Student: The target is an antibiotic biosynthesis monooxygenase from Actinomycetota.

Target sequence: MAVICTVRIPHDLEKVQQVEADNAEVMQAIMAAAQKYMTGHRRTARDGEVMDLDEFASREDYDAFIAEAAPSIRRYGELLGAPAQDTVYTVVEGG

Starting nanobody, numbered sequentially: DVQLQASGGGSVQAGGSLRLSCVASQNISSFLNMGWYRQVPGSQRERVALIWSGGTEYAGSVEGRFTISRDNAKNSIYLQMNNLKPEDSAVYYCRALGGRAYWGQGTQVTVSS

Predicted structure:
Amino acid sequence: MAVICTVRIPHDLEKVQQVEADNAEVMQAIMAAAQKYMTGHRRTARDGEVMDLDEFASREDYDAFIAEAAPSIRRYGELLGAPAQDTVYTVVEGG
Amino acid sequence: DVQLQASGGGSVQAGGSLRLSCVASQNISSFLNMGWYRQVPGSQRERVALIWSGGTEYAGSVEGRFTISRDNAKNSIYLQMNNLKPEDSAVYYCRALGGRAYWGQGTQVTVSS
């Protein structure tokens, strides 16, 4: 069954975008894994928080994404000064 | 709804060049990434090139010969294919990853020896 990972990043959108632009090598590894395993991505924002909604065809695909990208995801959290909060949900209705 | 239109395929002799274009029906800056894939009949689609706001990535078999680029003002990505080889013959597809994965219609590339 498909899963959605919510990724909460406690920073303004501009800060997140700046860190990503300044650290292309970290983002390259994450992008390579996302291209393999993600079936959808939406980035949302409110004051002081960015929330990504990352969709995968199965929990197995999410786990493979994490296994491939883990060192870069950890580095990304270090650059932002705090790890993002990830929560995985199973898609039970909708598309 | 997002639509992707790929074009620029054709027939060329080995050593030649082609430029593929893919135009999107919305701002491409809203996608996480875009890329080019190719497929030979009987095989799975394989990634050729990937582009996002911070960089590019290429399959080893095309690195140094192919260049992916984008033009946000035209909502387009491109694939410049130089020094083409018969093994580059395939249907080429563009792909965008946004709220879901979107695929363009293929464009045929045929390279004769």

All structures and binding effects here are computed predictions, not measurements.

The first swap is G98I, in the binder's CDR3, where glycine makes a backbone hydrogen bond with the target's H41. Is the target predicted to be bound more firmly?

Tutor: No, less firmly, and no reliable pose emerges. A branched side chain may hinder that close backbone pairing.

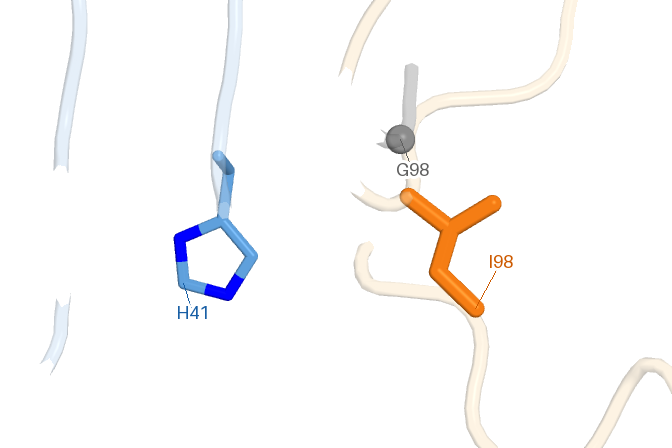
G98I near the target's H41, with the old side chain gray, the new one orange and target residues blue. Dashes in these pictures mark polar contacts in a single prediction; only those that persist from model to model count as bonds in the text.

Student: In CDR3, R100 grazes the target's T39 and G40, while A101 pairs its backbone with T39. What's the predicted outcome of R100N+A101T?

Tutor: A reduction, with no dependable pose. Threonine might crowd the pairing, but either swap could be responsible.

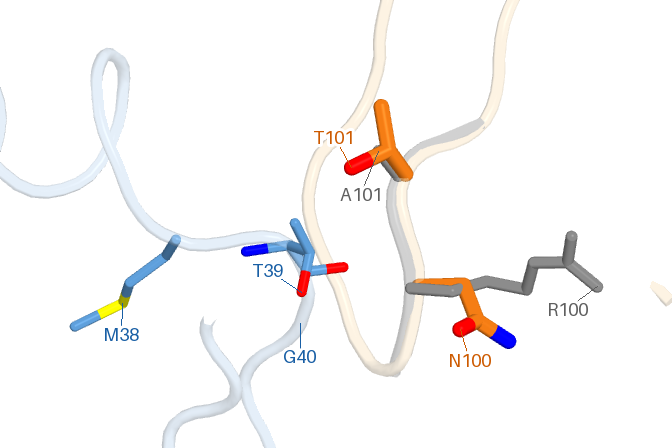
R100N+A101T overlaid on the earlier pose, near the target's M38, T39 and G40.

Student: CDR1's L32 rests against the target's M31 and H41, and R100 skims T39 and G40. Does L32F+R100I make a weaker binder?

Tutor: Yes, weaker in the prediction. The placement is uncertain, so contacts cannot explain why.

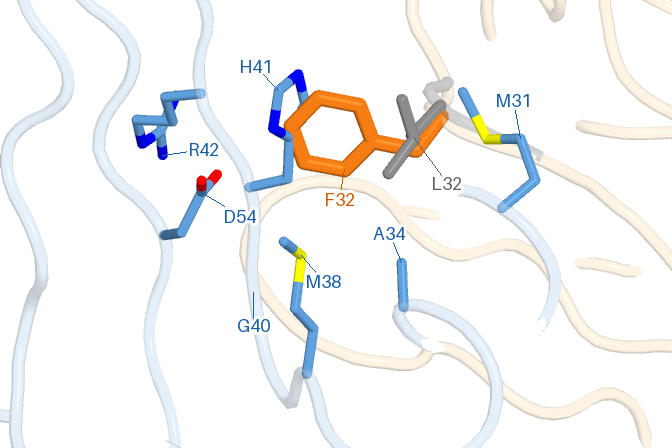
L32F overlaid on the earlier pose, near the target's M31, M38 and H41.

Student: CDR2's L50 lies against the target's M31 and Q35. Assess whether L50R damages binding.

Tutor: It does; modelled binding suffers and the pose becomes unreliable. A long, charged side chain probably suits the greasy methionine poorly.

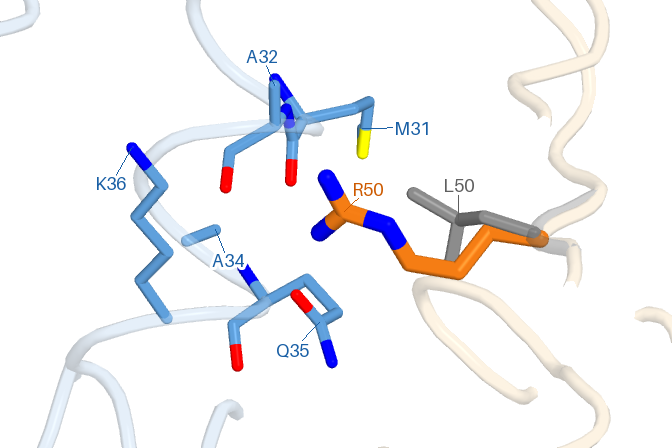
L50R overlaid on the earlier pose, near the target's M31 and Q35.

Student: CDR3's R95 brushes the target's Q35 and M38, and R100 brushes T39 and G40. What should we expect from R95T+R100Y?

Tutor: Likely improved binding, making this the best design so far. T95 only grazes Q35, and Y100 still skims T39 and G40. Elsewhere, the binder's W52 reaches M27, L97 trades T39 for A34, and A101 settles against T39. The benefit may be indirect, through how the loop sits.

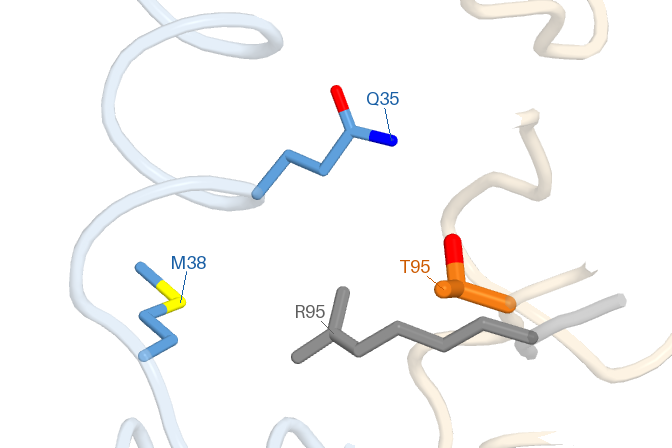
R95T beside the target's Q35 and M38.

Student: T95 grazes the target's Q35, and CDR3's L97 contacts A34, M38 and G40. Does T95S+L97I hold on more tightly?

Tutor: Seemingly not; its predicted grip loosens. S95 still grazes Q35, while I97 keeps G40 but exchanges A34 and M38 for Q35. The binder's N33 and Y37 gain contacts, yet isoleucine's earlier branching may fit this patch less well.

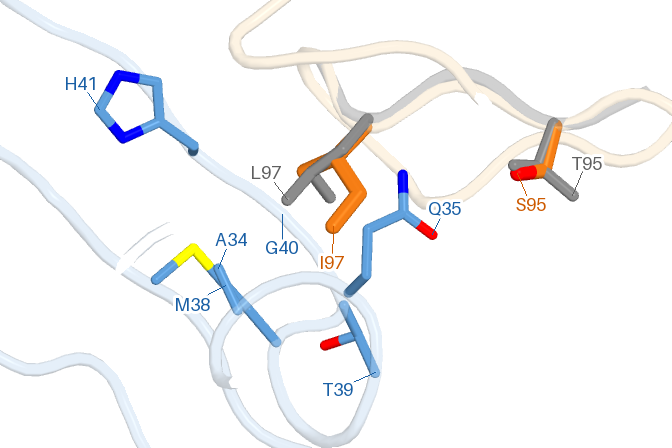
T95S+L97I near the target's A34, Q35, M38 and G40.

Student: I'm curious whether T95R alone, replacing that light touch on the target's Q35, leaves the target bound more firmly.

Tutor: No, less firmly by prediction. R95 lies against Q35 and hydrogen-bonds to its side chain and backbone, while the binder's N33 and Y37 also gain contacts. These gains don't explain the loss, but threonine is favored in this background and stays.

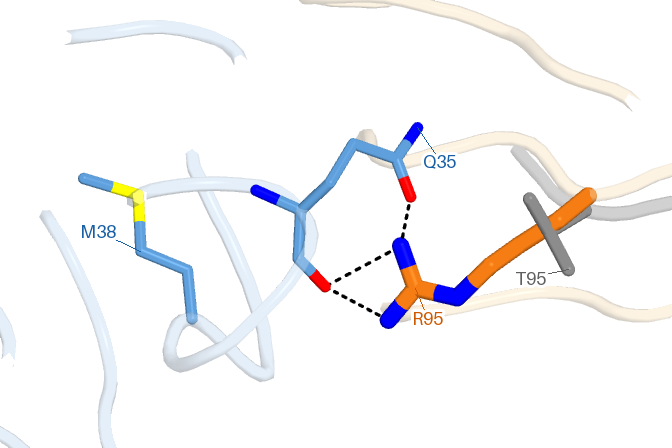
T95R beside the target's Q35 and M38.

Student: L32 contacts the target's M31 and H41, and CDR2's E57 skims Q28 and A32. What's the computed outcome of L32I+E57K?

Tutor: A large reduction, without a trustworthy pose. Altered shape at 32 or reversed charge at 57 could be the cause.

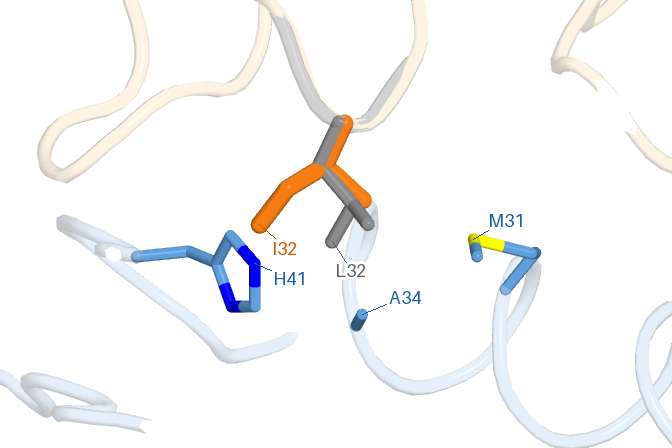
L32I overlaid on the earlier pose, near the target's M31, A34 and H41.

Student: CDR3's G99 lightly touches the target from T39 to R42. With L32 still on M31 and H41, does L32G+G99Q weaken binding?

Tutor: Yes, it is predicted to be much weaker, with no settled pose. Removing leucine's hydrophobic side chain is a plausible cause, though glutamine's role is unresolved.

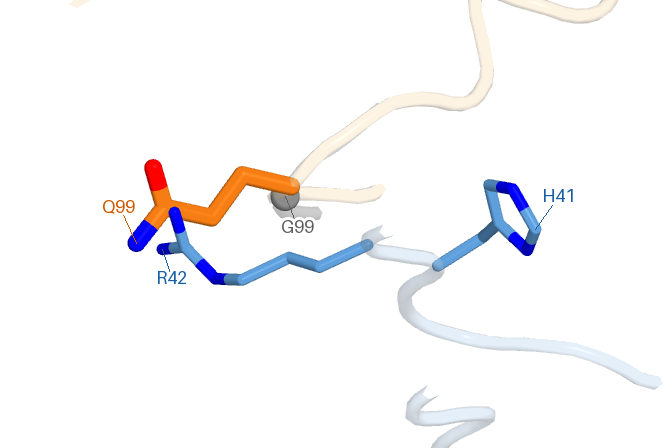
G99Q overlaid on the earlier pose, near the target's H41 and R42.

Student: L50 contacts the target's M31, A32 and Q35, while A101 nestles against T39 and pairs with its backbone. Assess whether L50E+A101V damages binding.

Tutor: It does; predicted binding suffers badly and no convincing pose remains. Glutamate may bury a charge, and valine may crowd T39.

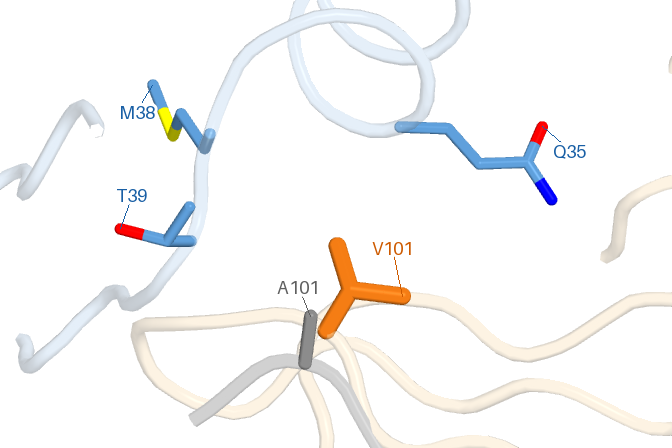
A101V overlaid on the earlier pose, near the target's Q35, M38 and T39.

Student: L50 has those same partners, and L97 covers the target's A34, M38 and G40. Report the expected outcome of L50F+L97D.

Tutor: Likely far weaker than the best design so far, with uncertain placement. Aspartate seems ill suited to a largely nonpolar patch, though the ring at 50 could also interfere.

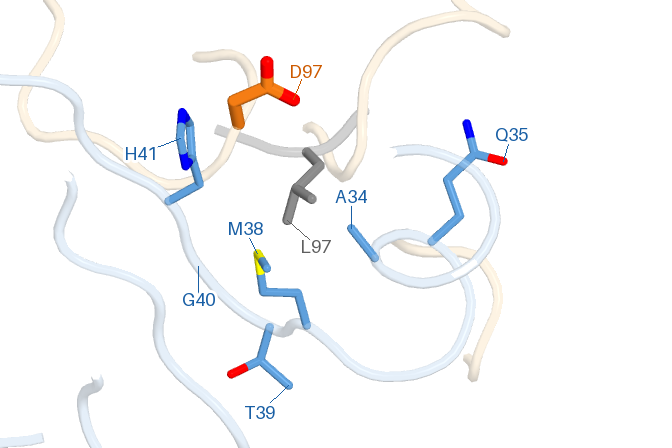
L97D near the target's A34, M38 and G40.

Student: G99 only skims the target's T39 through R42. Does G99R hold on more tightly?

Tutor: Seemingly yes, with a large predicted gain, so it becomes the best design so far. R99 packs against the target's R42 despite their like charges. Arginines can stack their flat ends and touch along their stems, which may outweigh the repulsion.

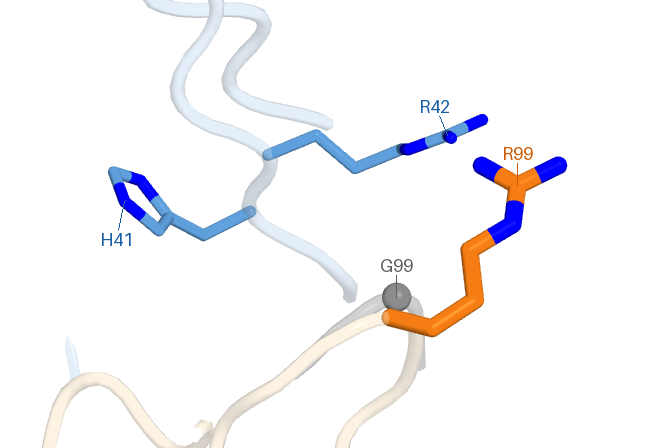
G99R beside the target's H41 and R42.

Student: CDR2's G55 has no lasting target contact. Does G55L leave the target bound more firmly?

Tutor: No, far less firmly in the model, with no reliable pose. Contacts offer no explanation; perhaps the loop needs glycine's backbone freedom.

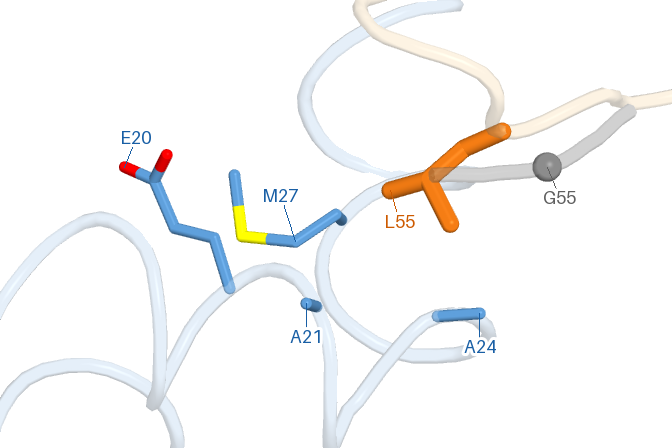
G55L near the target's E20, A21, A24 and M27.

Student: CDR1's N33 now hydrogen-bonds to the backbone of the target's M31, and T95 touches and hydrogen-bonds to Q35. What's the predicted outcome of N33F+T95R?

Tutor: An improvement, and both swaps carry forward. F33 lies against M31, A34 and Q35, and R95 bonds to Q35's backbone. The binder's Y37 gains a hydrogen bond to Q35, while R47 and L50 lose A32. The ring plausibly covers the helix better. T95R alone lost earlier, but before G99R, so neither swap's share is established.

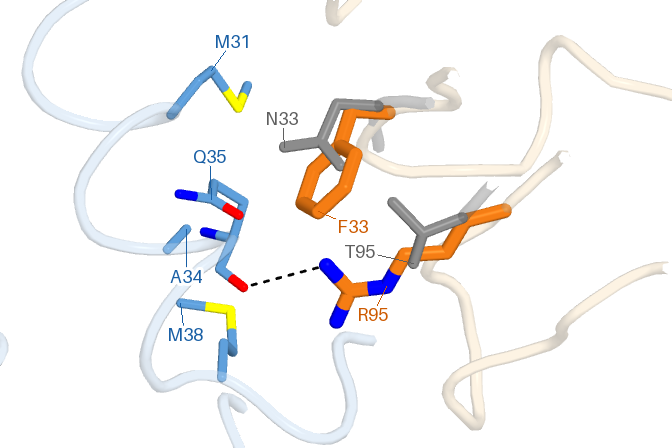
N33F+T95R near the target's M31, A34, Q35 and M38.

Student: CDR2's W52 spans the target's M27, Q28 and M31, and R99 leans on R42. Does W52M+R99W make a weaker binder?

Tutor: Yes, far weaker as modelled. M52 keeps only M31, and the binder's F33 loses A34. W99 still meets R42 and makes a backbone bond with H41, so reduced helix coverage is a likely contributor, though not an isolated one.

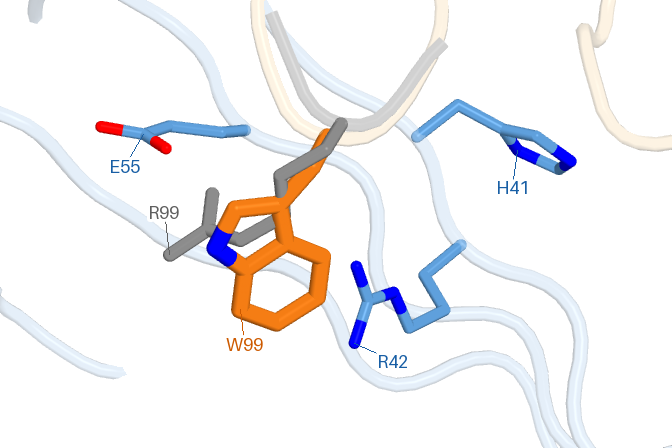
R99W near the target's H41, R42 and E55.

Student: L32 contacts the target's M31 and H41, and L97 contacts M38 and T39. Assess whether L32F+L97W damages binding.

Tutor: It does; computed binding suffers. F32 adds M38, while W97 shifts onto Q35 and hydrogen-bonds to M38's backbone. The binder's A101 gains packing on T39, but R95 loses its bond to Q35. The larger rings may displace useful contacts.

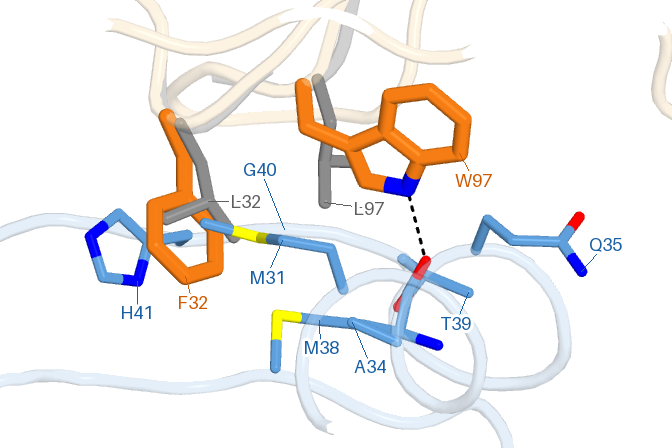
L32F+L97W near the target's M31, Q35, M38 and H41.

Student: CDR2's G54 grazes the target's A24, and R95 bonds to Q35's backbone. What should we expect from G54K+R95N?

Tutor: Likely much impaired binding, with no dependable pose. Lysine may strain the loop, or asparagine may fall short of Q35.

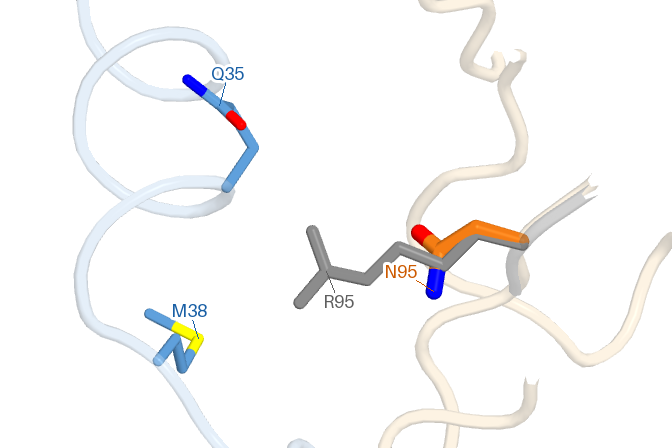
R95N overlaid on the earlier pose, near the target's Q35 and M38.

Student: R95 has that bond, and L97 rests on the target's M38 and T39. Does R95T+L97R hold on more tightly?

Tutor: Seemingly not; its predicted grip loosens sharply and the pose is unresolved. Threonine served earlier, so a charge beside M38 is the likelier problem, though unproven.

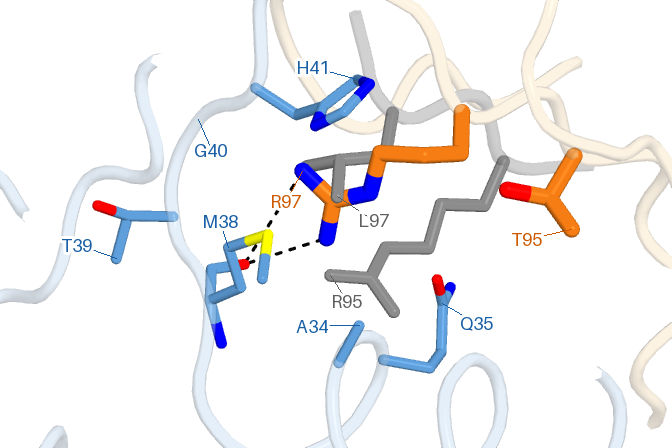
R95T+L97R near the target's Q35, M38 and T39.

Student: L32 contacts the target's M31 and H41, and L50 contacts M31 and Q35. Does L32I+L50I leave the target bound more firmly?

Tutor: No, less firmly in the prediction. Both isoleucines keep those partners, but the binder's F33 loses A34 and T56 loses its backbone hydrogen bond to Q28. The changed branching may nudge the loops.

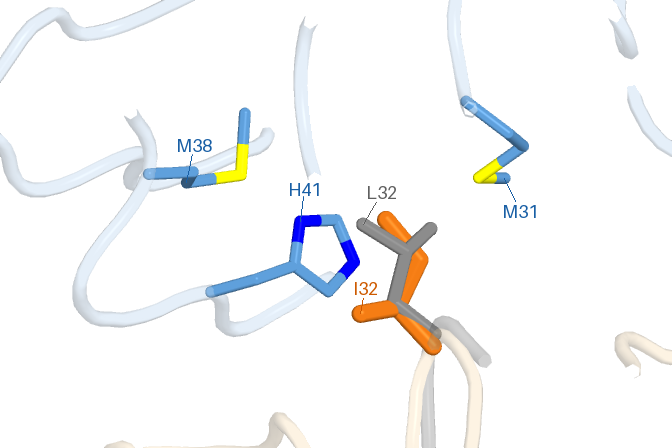
L32I near the target's M31, M38 and H41.

Student: Which design is best overall, and what does this target want?

Tutor: The best carries N33F+G99R+R100Y, with R95 restored. It is predicted to bind far better than the start, with a confidently modelled interface.

Final sequence: DVQLQASGGGSVQAGGSLRLSCVASQNISSFLFMGWYRQVPGSQRERVALIWSGGTEYAGSVEGRFTISRDNAKNSIYLQMNNLKPEDSAVYYCRALGRYAYWGQGTQVTVSS

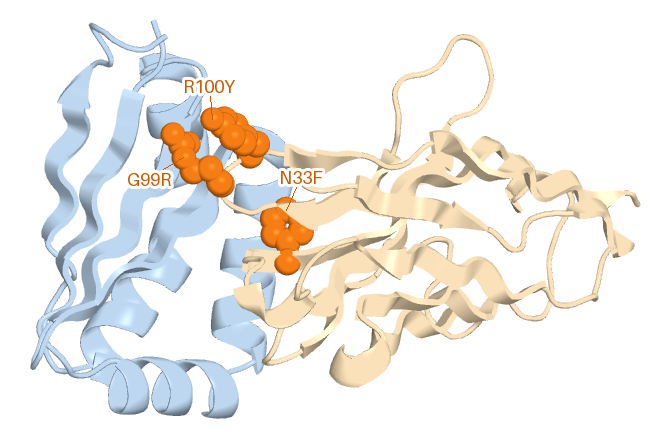
The final complex, with the target pale blue, the binder pale orange and changed side chains as orange spheres.

Tutor: The predictions favor hydrophobic cover for the target's helix around M27, M31 and A34, using binder leucines at 32 and 50 and aromatic rings at 33 and 52. The target's Q35 takes hydrogen bonds from Y37 and R95, although the preference at 95 may depend on its neighbors.

Along the target's M38 to R42, they favor leucine at 97, small backbone-pairing residues at 98 and 101, and arginine at 99, the clearest single gain. Tyrosine at 100 is retained despite little direct contact.

They disfavor charges at 50 or 97, reshaping the leucines, and bulk in place of G55 or G98, bearing in mind that many of these lessons come from paired swaps.